Researcher: One tryptophan stands out in the patch this binder covers: a big, flat aromatic side chain among strands rich in glycine, serine and threonine. What surrounds it? The target is the gp53-like domain-containing protein from Klebsiella pneumoniae, possibly one domain of it, and the binder is an 80-residue minibinder.

Target sequence: MIINGARRVLYIQWGGFTGTTDSSGSNGIYENSNITVTWPVAFPNAVFQVITGGSSDVSGVGQQEMAWSLAKTKTYGVFGFQCRTPNASMTGSYLVIGY

Starting binder sequence: QENPEAITVKLHVFEPTKNGLPQYALEIEPTEDPDELEVVLKVVYKRLLKSAKDKKELKQAKFFKPKLKIALKQVFKQLQ

Folding the sequences together gives this model.
Amino acid sequence: MIINGARRVLYIQWGGFTGTTDSSGSNGIYENSNITVTWPVAFPNAVFQVITGGSSDVSGVGQQEMAWSLAKTKTYGVFGFQCRTPNASMTGSYLVIGY
Amino acid sequence: QENPEAITVKLHVFEPTKNGLPQYALEIEPTEDPDELEVVLKVVYKRLLKSAKDKKELKQAKFFKPKLKIALKQVFKQLQ
Repeated sequence: MIINGARRVLYIQWGGFTGTTDSSGSNGIYENSNITVTWPVAFPNAVFQVITGGSSDVSGVGQQEMAWSLAKTKTYGVFGFQCRTPNASMTGSYLVIGY
Repeated sequence: QENPEAITVKLHVFEPTKNGLPQYALEIEPTEDPDELEVVLKVVYKRLLKSAKDKKELKQAKFFKPKLKIALKQVFKQLQ
């Protein structure tokens, strides 16, 4: 693939991450925004996009469950979770695209 | 199996690190033709499904499919 005038490999990486929502919350939504994931392979040049999703885990009450990407670099990403349950274990998934 | 001759794909599987969750990387050398989006999508999705080790990971792979399509469209548009 030619990217910025050079032949390059497209990298697509994916995996899981976990976290626990906080105890205090805001407006009935509890979150954790401090989850760092080191990419399995550092991108040589740049990240195009990060896709993420998550759910409360084992407890299974899926109301207002969300995950999001807060930062992305060639070597790592930062993610967050939220749901309506304090101190909830959550599992997220990411898919990151770059070169 | 239909393997486009112009696309080279290499899957790397990494051992779980700290939290015991598996991580994967796929190296793709797609064609120079930007109309190959659907071919790339099929290849990536096939590998996502193949990497899934249980029903939970399979559900997550299916959850990613529509999001992956949107993301790849944006990446290909950015390469214009």

Modeller: That is the target's Trp14. In the starting model, the binder's Leu11, Tyr24, Leu26, Arg47, Leu48 and Ser51 gather around it. Tyr24, Leu26 and Ile28 also pair backbone to backbone with the target strand at Trp14, Ile12 and Leu10. Farther along, binder helix 2 lies over target residues Phe48 to Thr52 and Ser93 to Leu95. All of these structures and binding outcomes come from a structure prediction model; none is a laboratory measurement. Each design alters the current lead, and its mutations are kept only if it is predicted to do better.

Researcher: Start on helix 2, with Phe64Met and Phe76Trp together. Phe64 faces Ile51, Thr52, Ser93, Tyr94 and Leu95, while Phe76 sits on Met1.

Modeller: Computed binding goes up, and this design becomes the current lead. Met64 keeps all of those neighbors except Leu95, and Trp76 stays on Met1. Flexible methionine may suit this uneven, mostly nonpolar surface, but the pair doesn't show which mutation helps.

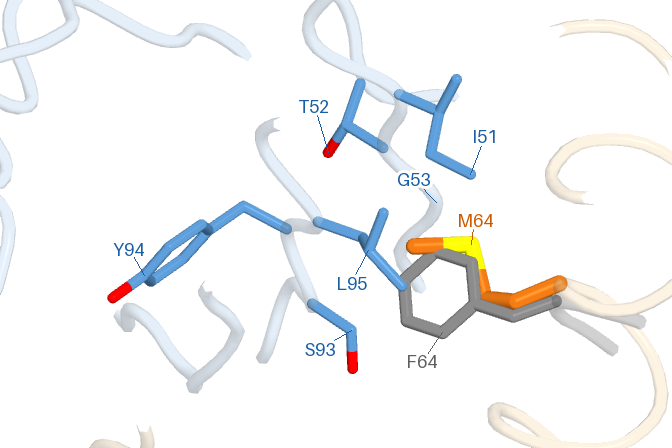
Close-up of Phe64Met near target residues Ile51, Thr52, Gly53, Ser93, Tyr94 and Leu95, with the old side chain gray, the new one orange and the target's residues blue. Dashes in these pictures mark polar contacts in a single prediction; the discussion ignores those that don't recur across predictions.

Researcher: Now the loop before the binder's second strand. Leu21 rests on the target's Gly16, Phe17 and Thr18. What does Leu21His do?

Modeller: It is computed to be favorable, so His21 joins the current lead. Oddly, His21 itself touches less, keeping only Gly16. Elsewhere, Glu27 gains a hydrogen bond to Tyr11 and Gln60 gains one to the backbone of Thr91, while Gln23 loses its bond to the backbone of Gly16. A polar ring may simply be more at ease than leucine at this loop.

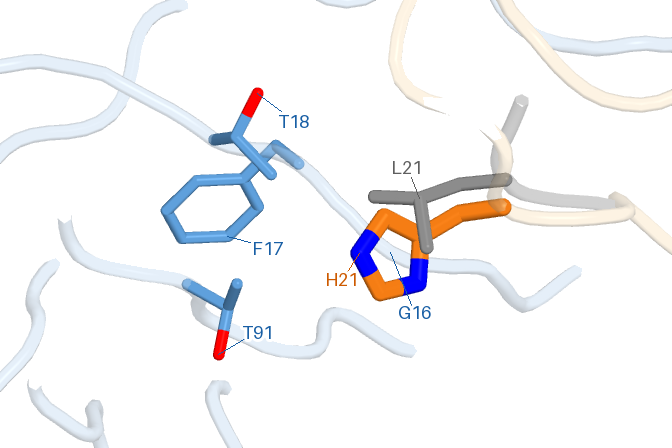
Close-up of Leu21His near target residues Gly16, Phe17, Thr18 and Thr91.

Researcher: Ala25, on strand 2, touches only Gln13. Suppose the design combines Ala25Tyr with Trp76Phe?

Modeller: Computed binding is essentially unchanged, and the current lead stays. Tyr25 reaches Tyr11, Gln13, Pro40 and Val41, and Phe76 still covers Met1. But Phe14 lets go of Val41, Lys56 of Ser56 and Gln60 of Gly92. The larger side chain's gains are probably offset by those losses.

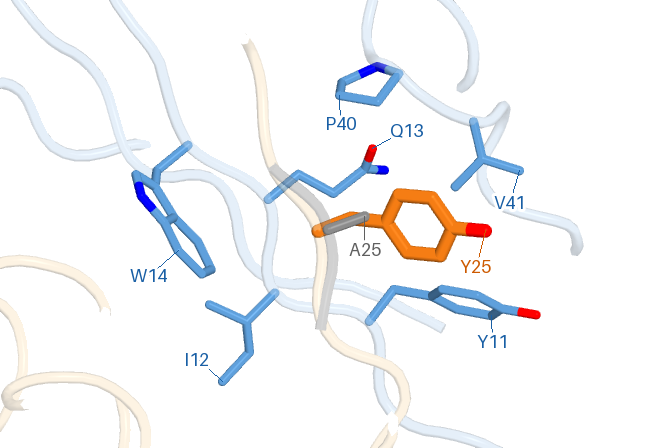
Close-up of Ala25Tyr near target residues Tyr11, Ile12, Gln13, Trp14, Pro40 and Val41.

Researcher: Back to position 64, this time alone: Met64His?

Modeller: Computed binding goes down sharply, so methionine stays. His64 gains a hydrogen bond to Ser93 and still packs against Ile51 and Thr52, but it gives up Gly53, Tyr94 and Leu95. One new polar contact apparently doesn't repay the lost nonpolar cover.

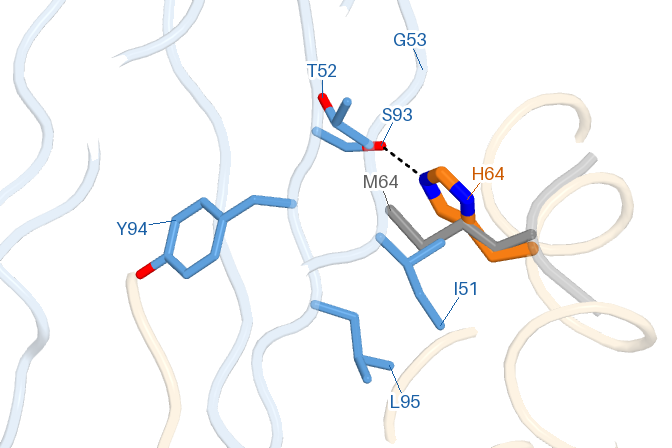
Close-up of Met64His near target residues Ile51, Thr52, Gly53, Ser93, Tyr94 and Leu95.

Researcher: Beside His21 is Pro22, at the edge of the interface. Does Pro22Leu matter?

Modeller: Hardly: computed binding holds level, and the lead is unchanged. Proline only grazes Gly15 and Gly16; leucine grazes those two and Trp14. A side chain with so little contact probably has little influence.

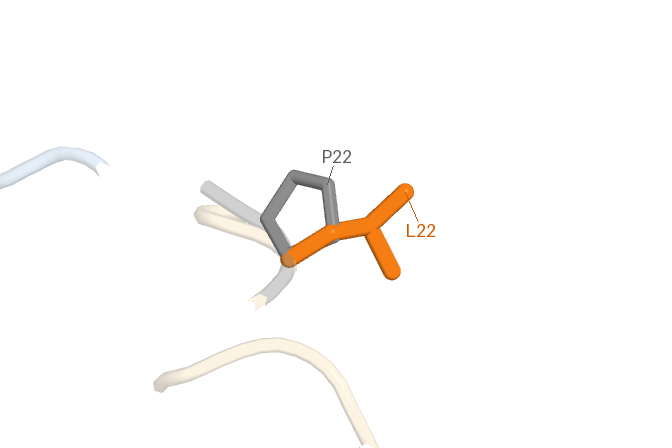
Close-up of Pro22Leu, where no target residue is close enough to be drawn.

Researcher: What about Leu37Phe on helix 1 with Leu79Ile near the end of helix 2? Leu79 packs against Met1 and Ile3.

Modeller: The pair is computed to be favorable and enters the current lead. Ile79 keeps Ile3 and exchanges Met1 for Phe48. Residue 37 has no steady target contact before or after, so any effect there would have to be indirect, perhaps through the binder's own packing. The two contributions can't be separated.

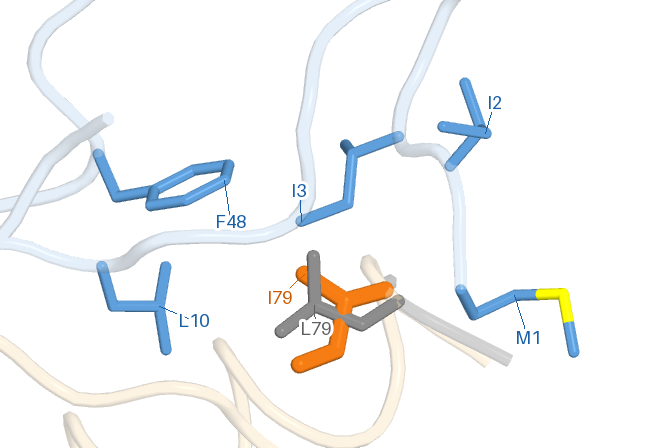
Close-up of Leu79Ile near target residues Met1, Ile2, Ile3, Leu10 and Phe48.

Researcher: Next, Glu29His with Lys67Tyr. Glu29 skims Arg8 and Val9; Lys67 packs on Ile51 and hydrogen-bonds to Thr52.

Modeller: No real change in computed binding, so neither mutation is kept. His29 settles on Val9. Tyr67 holds Ile51 but loses the Thr52 bonds, while Gln23 regains one to the backbone of Gly16. The gains and losses may roughly cancel.

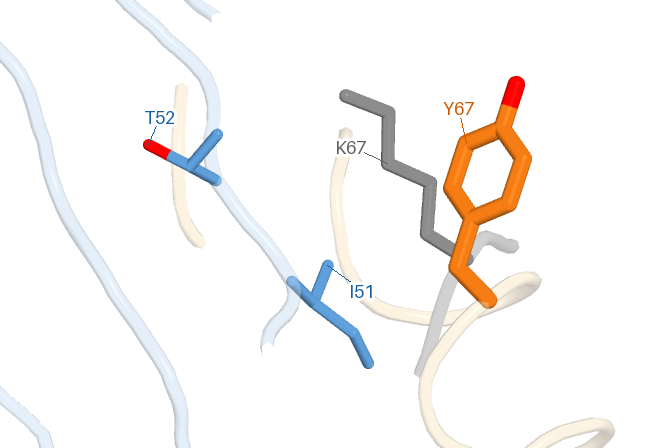
Close-up of Lys67Tyr near target residues Ile51 and Thr52.

Researcher: Position 64 again, now as Met64Gln, with Glu27Phe on strand 2. Glu27 packs on Tyr11.

Modeller: This design is computed to be strongly unfavorable, and the lead stands. The model can't settle on a reliable arrangement, so there are no new contacts to interpret. Glutamine is more polar than methionine, which may hurt in this nonpolar spot, but Glu27Phe could be equally to blame.

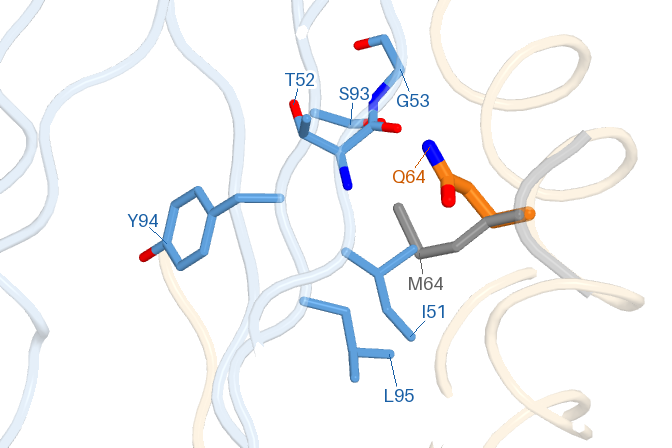
Close-up of Met64Gln near target residues Ile51, Thr52, Gly53, Ser93, Tyr94 and Leu95.

Researcher: Try the area around Trp14: Phe14Leu and Leu26Trp. The binder's Phe14 covers Pro40 and Val41, and Leu26 lies on Trp14.

Modeller: Computed binding falls steeply, and both mutations are dropped. Leu14 keeps Pro40 but loses Val41. Trp26 retains its backbone pairing with Ile12 and its place on Trp14, yet Leu11 comes away from Trp14 and His21 from Gly16. Changing the size of two packed side chains at once may disturb the fit; which one matters more is unknown.

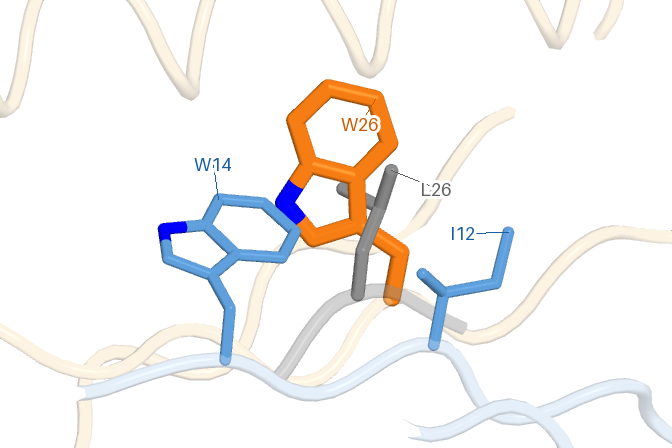
Close-up of Leu26Trp near target residues Ile12 and Trp14.

Researcher: Glu29 on its own, then: Glu29Trp?

Modeller: It is computed to be neither favorable nor unfavorable, so glutamate remains. Trp29 packs properly on Val9, where glutamate only brushed it, but Gln23 loses its packing on Tyr94 and Leu48 loses Leu95. Extra aromatic surface at this margin seems to bring no net benefit.

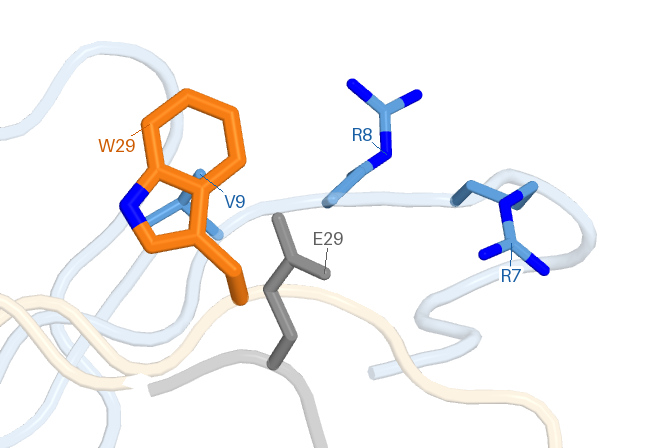
Close-up of Glu29Trp near target residues Arg7, Arg8 and Val9.

Researcher: And its strand neighbor, Ile28Tyr? Ile28 pairs with the backbone of Leu10 and packs on Ile12.

Modeller: Computed binding stays about where it was, as does the current lead. Tyr28 keeps the backbone pairing and moves its packing from Ile12 to Leu10. Either way a largely nonpolar side chain meets a nonpolar neighbor, which may be why the change is tolerated.

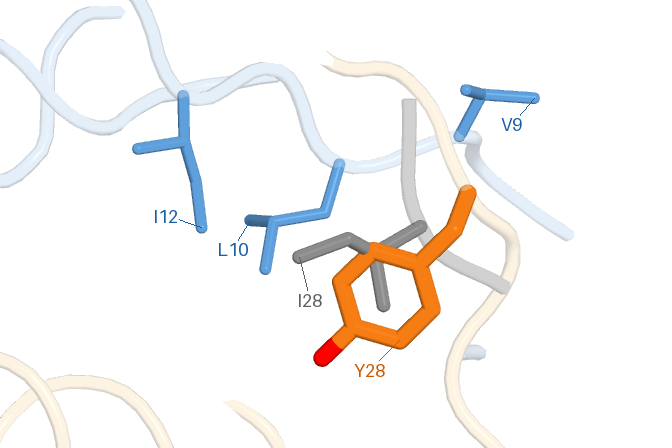
Close-up of Ile28Tyr near target residues Val9, Leu10 and Ile12.

Researcher: Return to the loop with His21Phe, plus Pro30Ala. His21 now touches Gly16 and Thr18; Pro30 touches Arg8 and Leu10.

Modeller: Computed binding goes down, so His21 and Pro30 stay. Phe21 keeps Gly16 and trades Thr18 for Thr91. Ala30 moves to Met1, and its backbone hydrogen-bonds to Arg7. On helix 2, Met64 loses Thr52. A greasy ring may be less suited to this loop than histidine, though Pro30Ala could share the cost.

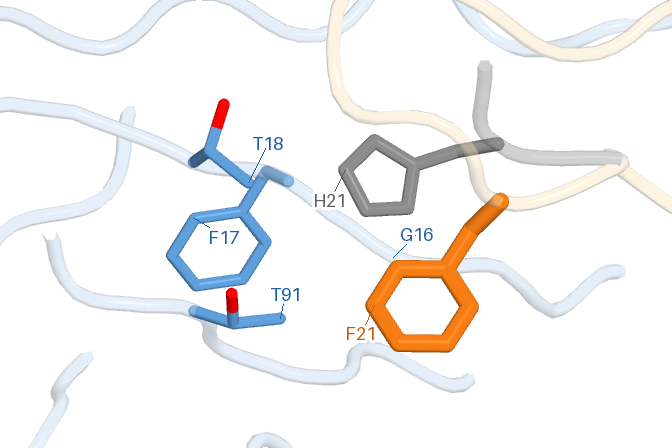
Close-up of His21Phe near target residues Gly16, Phe17, Thr18 and Thr91.

Researcher: Leu26 once more, as Leu26Phe, with Glu29Lys?

Modeller: The pair is computed to be unfavorable, and the current lead holds. Residue 26 now pairs with the backbone of Leu10 instead of Ile12, and packs on Ile12 instead of Trp14. Lys29 has no steady contact, and Leu11 also leaves Trp14. The bulkier phenylalanine may not fit the original alignment, but the pairing leaves that uncertain.

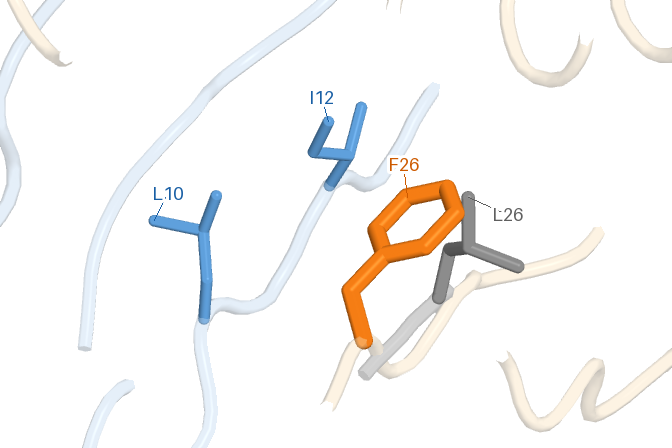
Close-up of Leu26Phe near target residues Leu10 and Ile12, with the old binder laid onto the new pose.

Researcher: Gln23, on the same strand, packs on Pro40 and Tyr94 and hydrogen-bonds to Tyr94. How does Gln23Tyr fare?

Modeller: Much worse: computed binding goes down by a large margin, and glutamine stays. Tyr23 keeps Pro40 but loses Tyr94 altogether. Leu11 also releases Trp14, and Phe14 releases Pro40. The larger ring probably crowds a place that the slimmer glutamine fits.

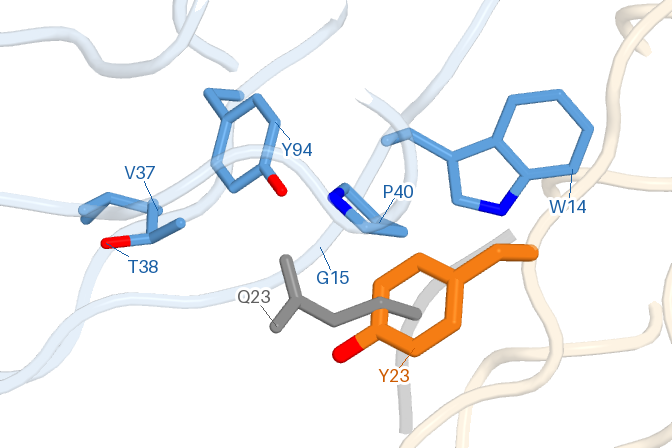
Close-up of Gln23Tyr near target residues Trp14, Gly15, Val37, Thr38, Pro40 and Tyr94.

Researcher: What if phenylalanine returns to position 64, with Glu32Tyr in the loop near Met1?

Modeller: Met64Phe with Glu32Tyr is computed to be highly unfavorable, so the lead is unchanged. Phe64 keeps every neighbor of Met64 except Gly53. Tyr32 leaves Met1 and only grazes Arg7, and Lys67 loses its bond to the backbone of Thr52. Removing a negative charge near Arg7 may contribute, but these contacts don't fully explain so large a drop.

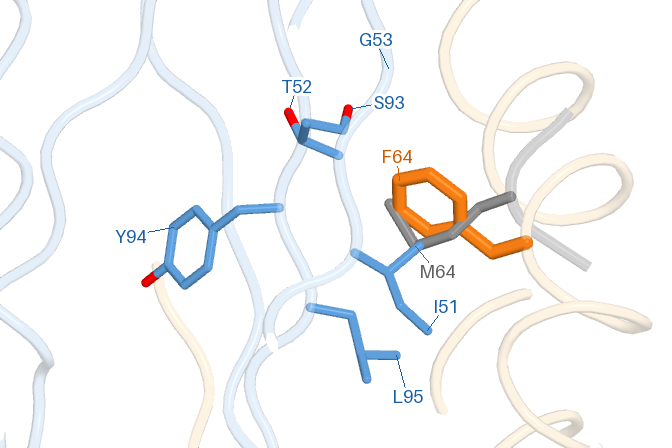
Close-up of Met64Phe near target residues Ile51, Thr52, Gly53, Ser93, Tyr94 and Leu95.

Researcher: Farther down helix 2, Val75 packs on Leu10, Phe48 and Ile97. Would Val75Met work there?

Modeller: Computed binding goes down, and valine is retained. Met75 still meets Leu10 and Phe48 but loses Ile97. The longer side chain seems to fit this nonpolar spot less well than compact valine.

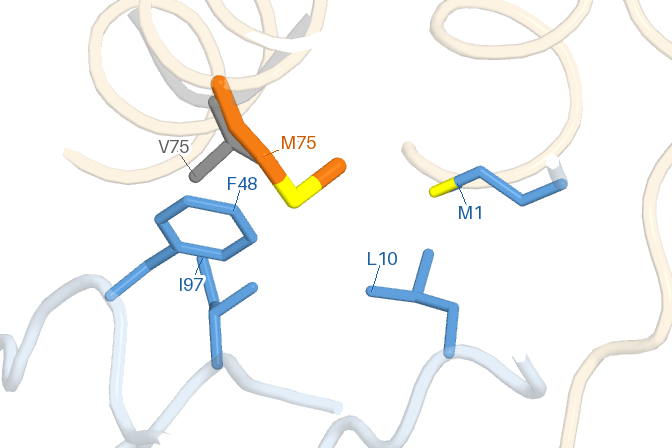
Close-up of Val75Met near target residues Met1, Leu10, Phe48 and Ile97.

Researcher: Now Gln60Asn, near the start of helix 2. Gln60 packs on Gly92 and Ser93, and bonds to Ser93 and the backbone of Thr91.

Modeller: Computed binding goes up, and Asn60 enters the current lead. Its side chain keeps the Thr91 and Ser93 bonds and adds others to Ser55 and to the backbone of Gly54 and Ser55. Nearby, Lys56 hydrogen-bonds to Thr91, and its backbone bonds to Ser55. Gln23 and Leu48 give up some packing, on Tyr94 and Leu95. The shorter amide may let the helix sit closer to this polar, glycine-rich stretch.

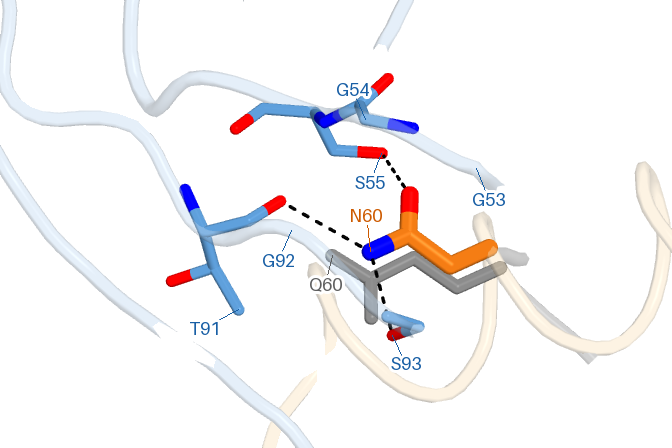
Close-up of Gln60Asn near target residues Gly53, Gly54, Ser55, Thr91, Gly92 and Ser93.

Researcher: So which design comes out best overall?

Modeller: This one, carrying Leu21His, Leu37Phe, Gln60Asn, Phe64Met, Phe76Trp and Leu79Ile. Its computed binding is far better than the starting design's, and its predicted interface is confident.

Best binder sequence: QENPEAITVKLHVFEPTKNGHPQYALEIEPTEDPDEFEVVLKVVYKRLLKSAKDKKELKNAKFMKPKLKIALKQVWKQIQ

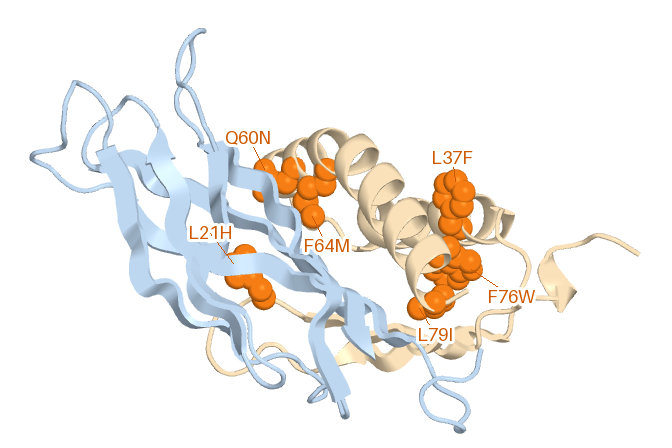
The whole final complex, with the target pale blue, the binder pale orange and the side chains that differ from the start shown as orange spheres.

Researcher: What does this target want from a binder?

Modeller: The predictions favor a strand paired along Leu10 to Trp14, with a helix across Phe48 to Ser55 and Thr91 to Leu95. At position 64 they favor flexible, nonpolar methionine: histidine alone costs a great deal, while glutamine and a return to phenylalanine fail only in paired designs. Position 75 favors compact valine over methionine.

Around Trp14, leucine at 26 looks like the safer choice, since tryptophan and phenylalanine both appear in losing pairs. Position 23 favors glutamine, which can pack on Pro40 and bond to Tyr94; tyrosine there is a clear thing to avoid. Phe14 may matter too, but it was only changed alongside Leu26.

Where the target turns polar, small polar groups do well: asparagine at 60 beats glutamine, and histidine at 21 beats leucine, with phenylalanine doubtful there. The margins are more forgiving. Position 22 accepts leucine, 28 accepts tyrosine and 29 accepts tryptophan, all without predicted gain. The separate effects of Leu37Phe, Phe76Trp and Leu79Ile remain open. The broader lesson is that added bulk or a new contact doesn't guarantee better predicted binding; it also matters what the neighboring residues lose.